# Varying an antibody Fv against a DUF1931 family protein

Our target is a DUF1931 family protein from Alphaproteobacteria.

Here is its sequence: MEKLFRRTGDLVLDKSDLKRLEDFLHGKVGDLVIRGEANAKANNLEVIRPWDLPITKGLQETIHRFRAANADLQLTDYFSGLVGSPPSDLAIGDEAQARFPEIAGGLSFALAETFKILDPKLKNPTTQDWDRAYRVFELLL

And here is our starting antibody Fv: VH: QVQLVQSGAEVKKPGASVKVSCKASGYTFTDYSIHWVRQAPGQGLEWMGYIDPEISKTKYNEKFRGKATMTSDTSASTAYMELSSLRSDDTAVYYCARDDGEDLLFLYWGQGTTVTVSS VL: DIVMTQSPSTLSASVGDRVTITCKASQDIDDKLAWYQQKPGKAPKLLISDASTLQSGVPSRFSGSGSGTEFTLTISSLQPDDFATYFCQQLRGWPFTFGQGTKLEIK

Predicted complex (target, then binder):
């Protein structure tokens, strides 16, 4: 995990920031599932499919960057354990569930880039830096 | 035990250059970055920059850009800092320090290298 | 650059005294601050990380507090070994600037 942030944005996440990262990833994957559930229901489906998840162009690009880096970082099992299976009224299809680790990886890349855009000299994000990043993601995801 | 041993004191004339070494032992050299810190006589500490020896990535304090060059030799577990075009106000003690990649802690320091620039 | 300002610049005290040294940051750095002790001719020694976390092997008479822009290093009962110069350093972003130092002298 630390290597991802170091390589992506030259950032250090200390121990208290790991909880913030976990909460961020849980929240955003959960938000995607809620929207995916609504999309599946709108199509009279009882199962959330991979394309029911509303993945923006930007998130798709960071997912691709994560896939390329993950051969070395090997974070799929970590993210699988971290995000698990979010609650949903509908069943989450096996193919949609299989995407959650890479979505978490993509969100992590997007978060690191967001910190770097907001302050290029940032090394160790403060509570204020996290709050600013959260506001960006609340606006767009 | 983690240890950083620096090269010995240097006396140089203005316009010369000097290369200070910092040999690391007791850990995997490429796992951690080496930072350089300057202390002029009777003065405080100034962070100069760092090198990540795994990927040869450097970051410099803008004050020292063009003055200092940071390199490493992974086969020798040694970081280097070269000062160019020396002036008398480059007279200082130069320290290397290892960060603790997870928490950005400077727990381990070299003993310091005194560089004296005099005509 | 984040400017770190220490006060006082020099402090005279006696063994057994309680002393405090303050450090102010020019912007919010949360708890991203370290305290160092330096004796003449020696490298700095890390005392406290993350504003308040005491490093292993550092006597418990040392403590740190603060967050945001104001920070304090406290020595609860000064010992002869504590006469040194003390520095704070911010670690939020580069350059990782130090305070100008506080020289603690024996009275």
């Amino acid at each position: 995990m630390e290597k991802l942030f170091r390589r992506t944005g030259d950032l250090v996440l200390d121990k208290s920031d790991l909880k913030r990262l976990e909460d961020f990833l849980h929240g955003k994957v959960g938000d995607l599932v809620i929207r995916g559930e609504a999309n599946a229901k709108a199509n009279n489906l009882e199962v959330i499919r991979p394309w029911d998840l509303p993945i923006t162009k930007g998130l798709q690009e960071t997912i691709h960057r994560f896939r390329a880096a993950n051969a070395d970082l090997q974070l799929t099992d970590y993210f699988s354990g971290l995000v698990g299976s979010p609650p949903s009224d509908l069943a989450i299809g096996d193919e949609a569930q299989a995407r959650f680790p890479e979505i978490a990886g993509g969100l992590s890349f997007a978060l690191a880039e967001t910190f770097k855009i907001l302050d290029p000299k940032l090394k160790n994000p403060t509570t204020q830096d996290w709050d600013r990043a959260y506001r960006v993601f609340e606006l767009l995801l | 035990q983690v240890q950083l041993v620096q090269s010995g004191a240097e006396v140089k004339k203005p316009g010369a250059s000097v290369k200070v070494s910092c040999k690391a032992s007791g850990y995997t050299f490429t796992d951690y970055s080496i930072h350089w810190v300057r202390q002029a006589p009777g003065q405080g500490l100034e962070w100069m920059g760092y090198i990540d020896p795994e990927i040869s990535k450097t970051k410099y304090n803008e004050k020292f850009r063009g003055k200092a060059t940071m390199t490493s030799d992974t086969s020798a577990s040694t970081a280097y800092m070269e000062l160019s075009s020396l002036r008398s106000d480059d007279t200082a003690v130069y320290y290397c320090a290892r960060d603790d990649g997870e928490d950005l802690l400077f727990l381990y320091w070299g003993q310091g290298t005194t560089v004296t620039v005099s005509s | 650059d984040i400017v770190m300002t220490q006060s006082p610049s020099t402090l005279s005290a006696s063994v057994g005294d309680r002393v405090t040294i303050t450090c102010k940051a020019s912007q919010d750095i949360d708890d991203k601050l370290a305290w160092y002790q330096q004796k003449p001719g020696k490298a700095p020694k890390l005392l406290i990380s993350d504003a308040s976390t005491l490093q292993s092997g550092v006597p418990s008479r040392f403590s740190g507090s603060g967050s945001g822009t104001e920070f304090t290093l406290t020595i609860s009962s000064l010992q002869p070994d504590d006469f040194a110069t003390y520095f704070c350093q911010q670690l939020r972003g580069w350059p990782f600037t130090f305070g100008q130092g506080t020289k603690l002298e024996i009275k």

Every structure and binding outcome we discuss is a computer prediction; none is measured in an assay.

## 1. L:K32A

We begin with L:K32A, in CDR-L1. (L: and H: mark the binder's light and heavy chains, each numbered sequentially; target residues have no prefix.) In the prediction, this mutant seems to bind about as strongly as the parent, our best design so far.

L:Lys32 forms a salt bridge with Asp14, hydrogen bonds to Asn124 and lies against Asn124 and Thr126. Alanine keeps none of this, and L:Arg92 also loses a salt bridge to Asp119. Apparently, even convincing contacts can be dispensable.

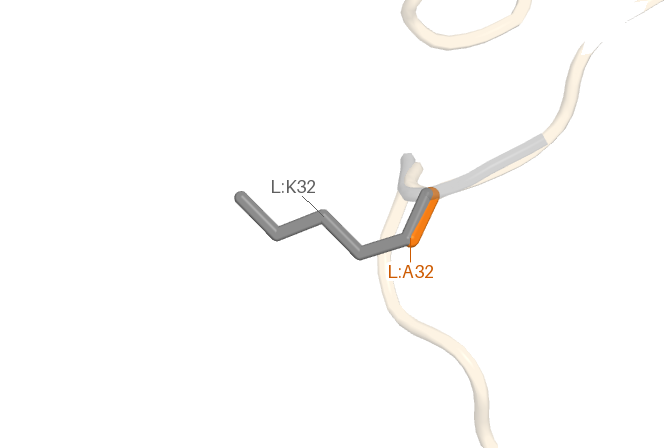
L:K32A, with the old binder laid onto the new pose, the old side chain gray and the new one orange; target residues, blue in close-ups, are too distant to be drawn here. In every panel, a dashed line is a polar contact in that particular model; only those that persist from model to model count as bonds in the text.

## 2. L:I29L

In the same loop, we try L:I29L. There is reason to expect that it makes binding neither stronger nor weaker.

Isoleucine only grazes Thr126, and so does its isomer leucine. Elsewhere, the heavy chain gains salt bridges to Arg6 and Arg7, while L:Trp94 loses its packing against Lys121. These shifts bring no clear advantage, so we keep the parent.

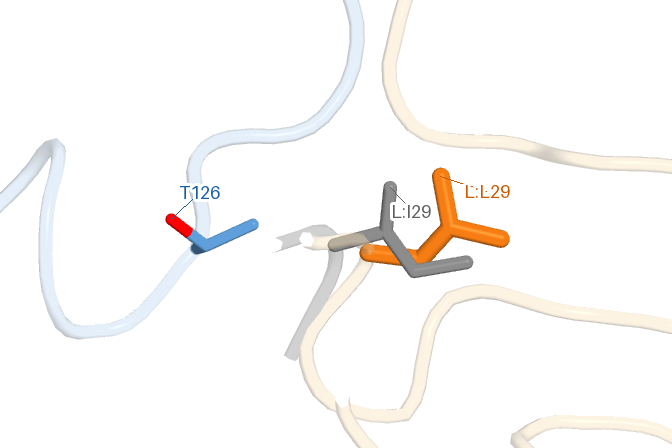
L:I29L beside target residue Thr126.

## 3. L:G93D

Now to CDR-L3 and L:G93D. The prediction flags affinity as sharply down.

L:Gly93 brushes Lys121, Leu122 and Lys123, so you might think an acid would suit it. But the mutant cannot be placed reliably on the target, leaving no new contacts to inspect. One possibility is that the carboxylate is repelled by nearby Asp119. We stay with the parent.

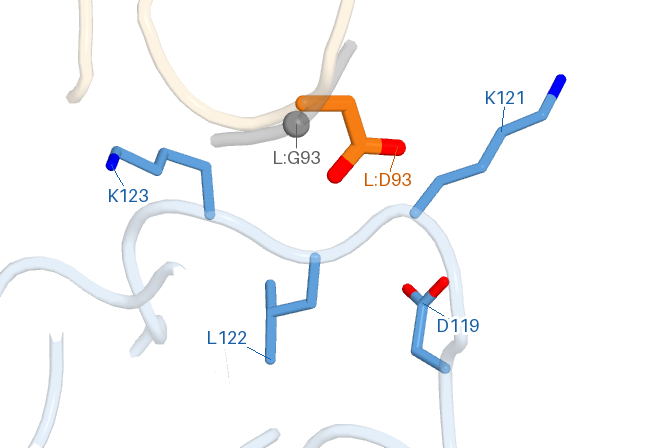
L:G93D with target residues Asp119, Lys121, Leu122 and Lys123.

## 4. H:K59D

With H:K59D, a charge reversal in CDR-H2, the predicted affinity stays where it was.

The lysine makes only glancing contact with Asp10, and the aspartate finds no lasting partner. H:Leu104 also comes away from Lys123. In this parent, the charge at position 59 seems to matter little, and lysine stays.

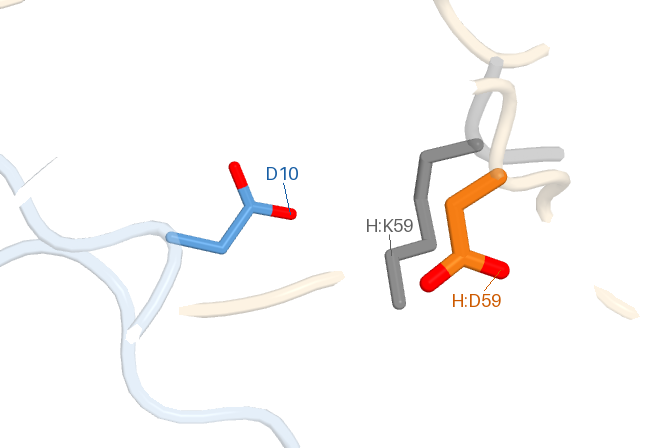
H:K59D near target residue Asp10.

## 5. L:D28Q

Back in CDR-L1, it seems from the model that the L:D28Q mutant binds about as strongly as the parent.

Aspartate and glutamine both just skim Thr126 and Gln128. Removing the charge and lengthening the side chain creates no new interaction, which suggests we are at the rim of the interface. The parent stands.

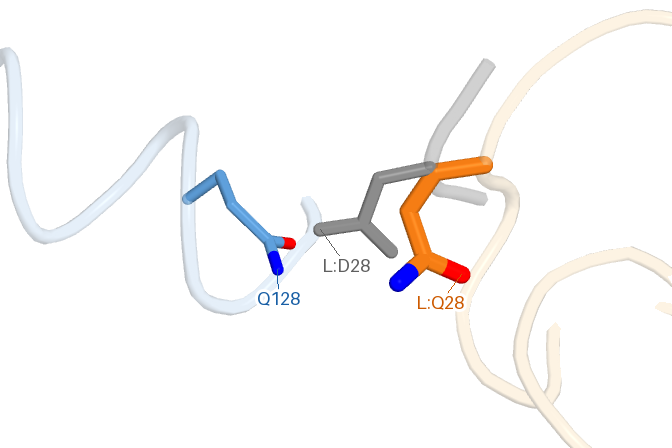
L:D28Q next to target residue Gln128.

## 6. L:D28F

What about a ring at the same position, L:D28F? We have reason to expect binding that is neither stronger nor weaker.

Phenylalanine does settle against Thr126 and Gln128, which aspartate hardly reaches. Meanwhile, H:Ser33 gains a hydrogen bond to Arg6, and L:Trp94 stops resting against Lys121. Covering a polar rim with a hydrophobic ring probably earns little, and we keep aspartate.

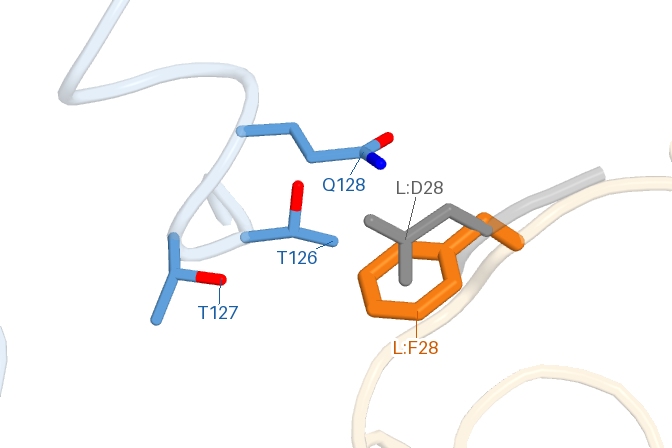
L:D28F with target residues Thr126, Thr127 and Gln128.

## 7. H:Y50L

Next comes H:Y50L, in CDR-H2. Here the computed verdict on affinity is down, and by a long way.

H:Tyr50 hydrogen bonds to Asp10. Leucine is shorter and has no hydroxyl to offer a carboxylate. The mutant yields no trustworthy bound structure, so we can only infer that the hydrogen bond, the ring that positions it, or both are important. We retain tyrosine.

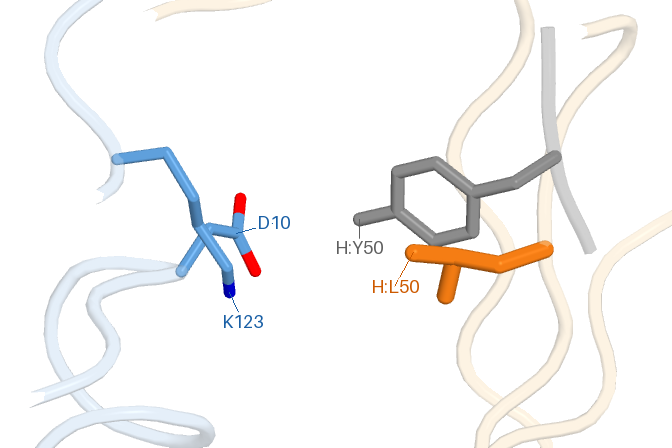
H:Y50L with target residues Asp10 and Lys123.

## 8. L:W94Q

With L:W94Q, in CDR-L3, the modelled affinity holds about level.

Tryptophan lies against Asp10, Lys121 and Lys123. Glutamine gives up that packing but hydrogen bonds to Asp10, and the bond between this position's backbone and that of Lys121 survives. Perhaps the polar contact compensates, or perhaps the backbone bond is what counts. The parent is unchanged.

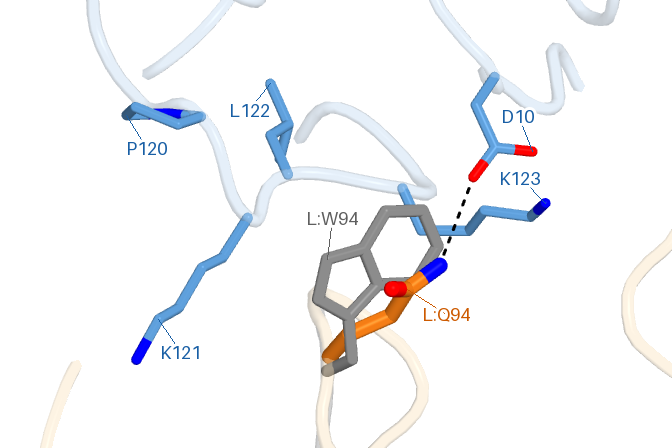
L:W94Q with target residues Asp10 and Pro120 through Lys123.

## 9. H:D31L

We move to CDR-H1 for H:D31L. This mutant appears, by prediction, to bind less strongly than the parent.

H:Asp31 is only in light contact with Arg6, and leucine makes no persistent contact at all, so the contacts do not really explain the loss. Longer-range attraction between the acid and this basic part of the target may contribute. We keep aspartate.

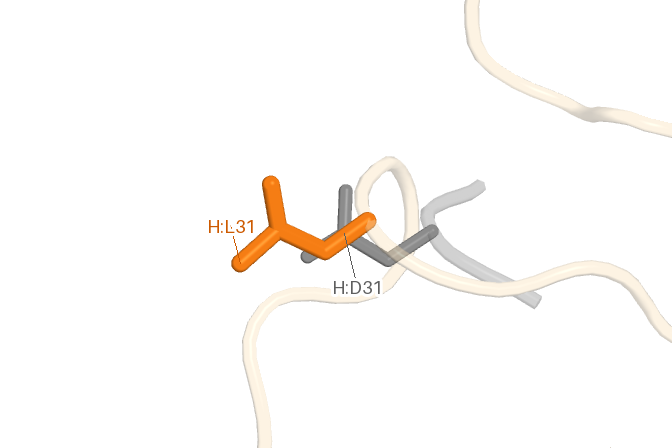
H:D31L, with no target residue near enough to be drawn.

## 10. L:G93R

We return to position 93 in CDR-L3 with L:G93R. There is reason to expect that this replacement makes binding stronger.

Where glycine merely brushes the target's loop, arginine forms a salt bridge with Asp119 and lies along Lys121. Elsewhere, H:Glu102 gains packing against Glu2, while L:Asp1 loses its salt bridge to Lys121 and L:Trp94 its packing against Lys123. Recall how badly aspartate fares here: together, the two mutants suggest that this position rewards a long, positive side chain that reaches Asp119. This mutant becomes the parent.

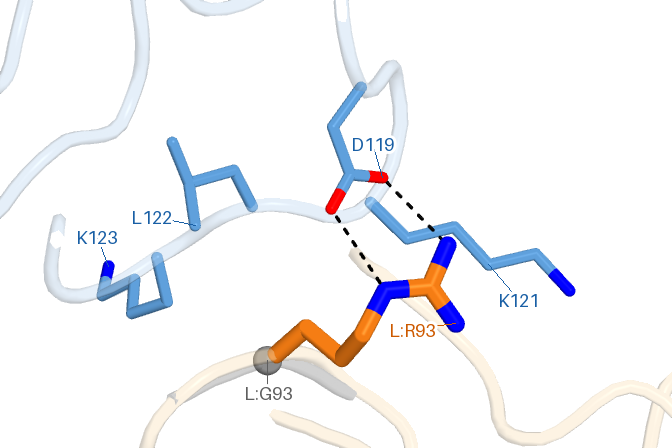
L:G93R with target residues Asp119, Lys121, Leu122 and Lys123.

## 11. L:W94Y

Next door, on the new parent, we try L:W94Y. The predicted affinity reads as essentially flat.

Like tryptophan, tyrosine rests against Lys121 and keeps the backbone bond to it. It also adds packing and hydrogen bonds with Asp10 and Lys123, while H:Glu102 loses its packing against Glu2. Three different side chains have now performed alike here, pointing to their shared backbone bond as the likely constant. Tryptophan stays.

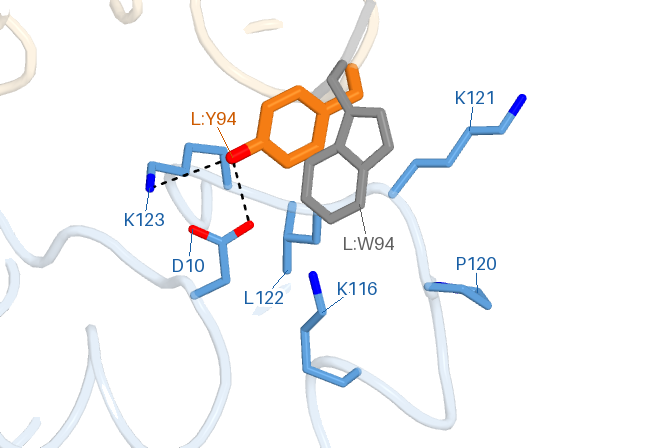
L:W94Y with target residues Asp10, Lys116 and Pro120 through Lys123.

## 12. L:R92Y

With L:R92Y, still in CDR-L3, the predicted affinity rises.

Notice how much we give up. L:Arg92 has salt bridges to Asp119 and Asp129, packing against Leu122 and Thr126, and backbone bonds to Lys123 and Asn124, although it also sits near the like charge of Arg132. Tyrosine simply leans on Asn124.

But the whole binder shifts. H:Asp52 switches its salt bridge from Arg6 to Arg7, and H:Ile55 and H:Lys57 close in on Arg7 too. H:Asp31 loses a backbone hydrogen bond to Arg6, and H:Glu102 moves clear of the similarly charged Glu2. The gain may therefore come from less repulsion and a better seated heavy chain. We carry L:R92Y forward with L:G93R.

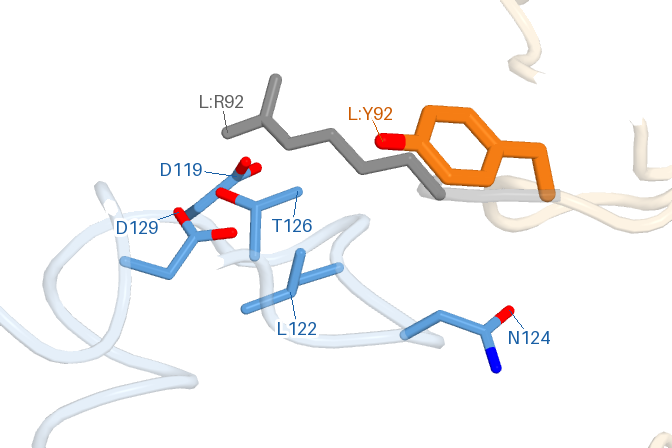
L:R92Y with target residues Asp119, Leu122, Asn124, Thr126 and Asp129.

## 13. H:L104F

Now consider H:L104F, in CDR-H3. By the prediction, it seems this mutant binds more strongly than the parent.

Leucine touches Val12 and Lys123; phenylalanine keeps both and reaches Arg6 and Asp10 as well. The broader ring plausibly fills the space between the valine and the carbon portions of those charged side chains. Around it, H:Asp99 gains a salt bridge to Arg6, and H:Glu54 and H:Lys57 add contacts with Arg7, though H:Glu54 loses its salt bridge to Lys3. This mutant is our new parent.

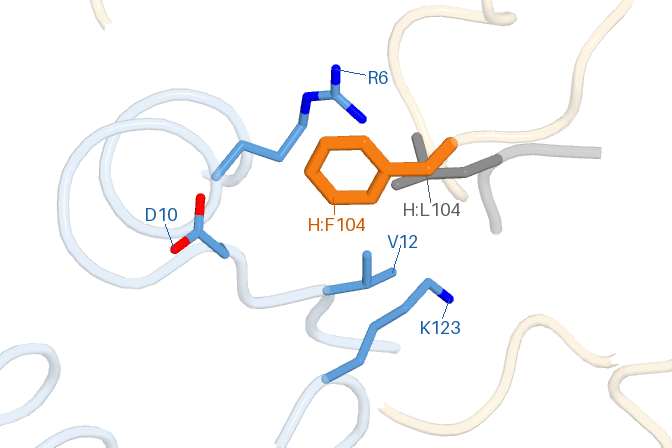
H:L104F among target residues Arg6, Asp10, Val12 and Lys123.

## 14. H:K57N

In CDR-H2, we try H:K57N. There is reason to expect that it weakens binding.

H:Lys57 hydrogen bonds to the backbone of Arg6 and Arg7, lies against Arg7 and forms a salt bridge with Asp10. Asparagine, short and neutral, scarcely reaches Arg7. H:Ser33 gains a hydrogen bond to Arg6, but H:Asp103 loses its backbone bond to Lys123. Lysine's reach and charge probably both help here, so we keep it.

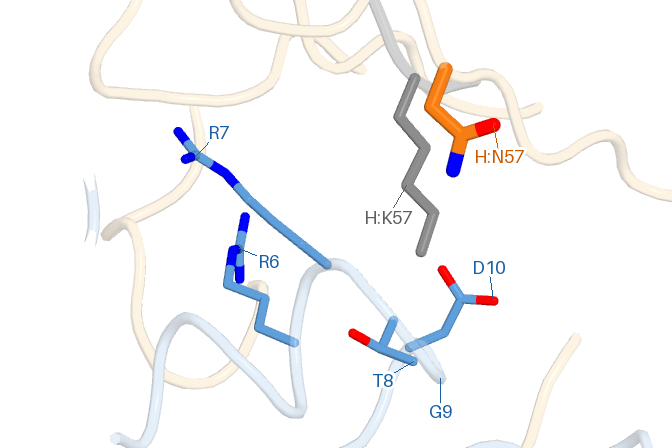
H:K57N with target residues Arg6 through Asp10.

## What this target wants from a binder

Our best design carries L:G93R, L:R92Y and H:L104F. It is predicted to bind far more strongly than the start, and its interface is modelled with confidence.

Here is its sequence: VH: QVQLVQSGAEVKKPGASVKVSCKASGYTFTDYSIHWVRQAPGQGLEWMGYIDPEISKTKYNEKFRGKATMTSDTSASTAYMELSSLRSDDTAVYYCARDDGEDFLFLYWGQGTTVTVSS VL: DIVMTQSPSTLSASVGDRVTITCKASQDIDDKLAWYQQKPGKAPKLLISDASTLQSGVPSRFSGSGSGTEFTLTISSLQPDDFATYFCQQLYRWPFTFGQGTKLEIK

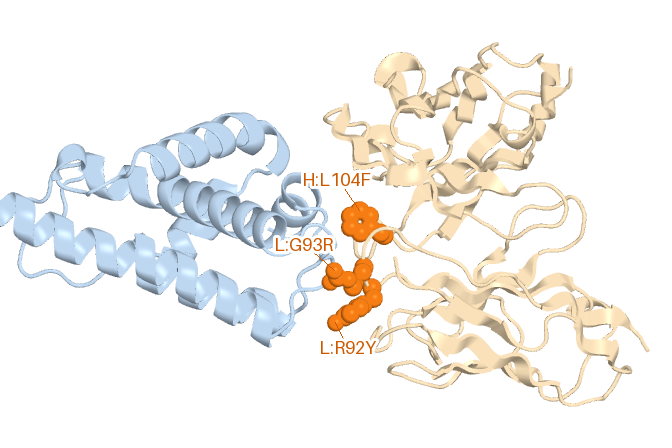
The whole final complex, with the target pale blue, the binder pale orange and the side chains that differ from the start as orange spheres.

So what should you take away? Along the target's loop from Asp119 to Asn124, the predictions favor a long, positive side chain at L:93 to meet Asp119, and tyrosine over arginine at L:92. Position L:94 holds Lys121 through its backbone and accepts tryptophan, tyrosine or glutamine in the parents tested.

Around Arg6, Arg7 and Asp10, they favor a hydrogen-bonding tyrosine at H:50, lysine at H:57, and an aromatic ring at H:104 that spans across to Lys123. The acids H:Asp52, H:Glu54 and H:Asp99 pair with the two arginines in the final model, although no mutant tests them.

The predictions argue against aspartate at L:93, leucine at H:50 or H:31, and a short, neutral side chain at H:57. They offer no reward for the replacements tried in CDR-L1. What they favor is a binder that engages both target segments through CDR-L3, CDR-H2 and CDR-H3, with opposite charges within reach of each other.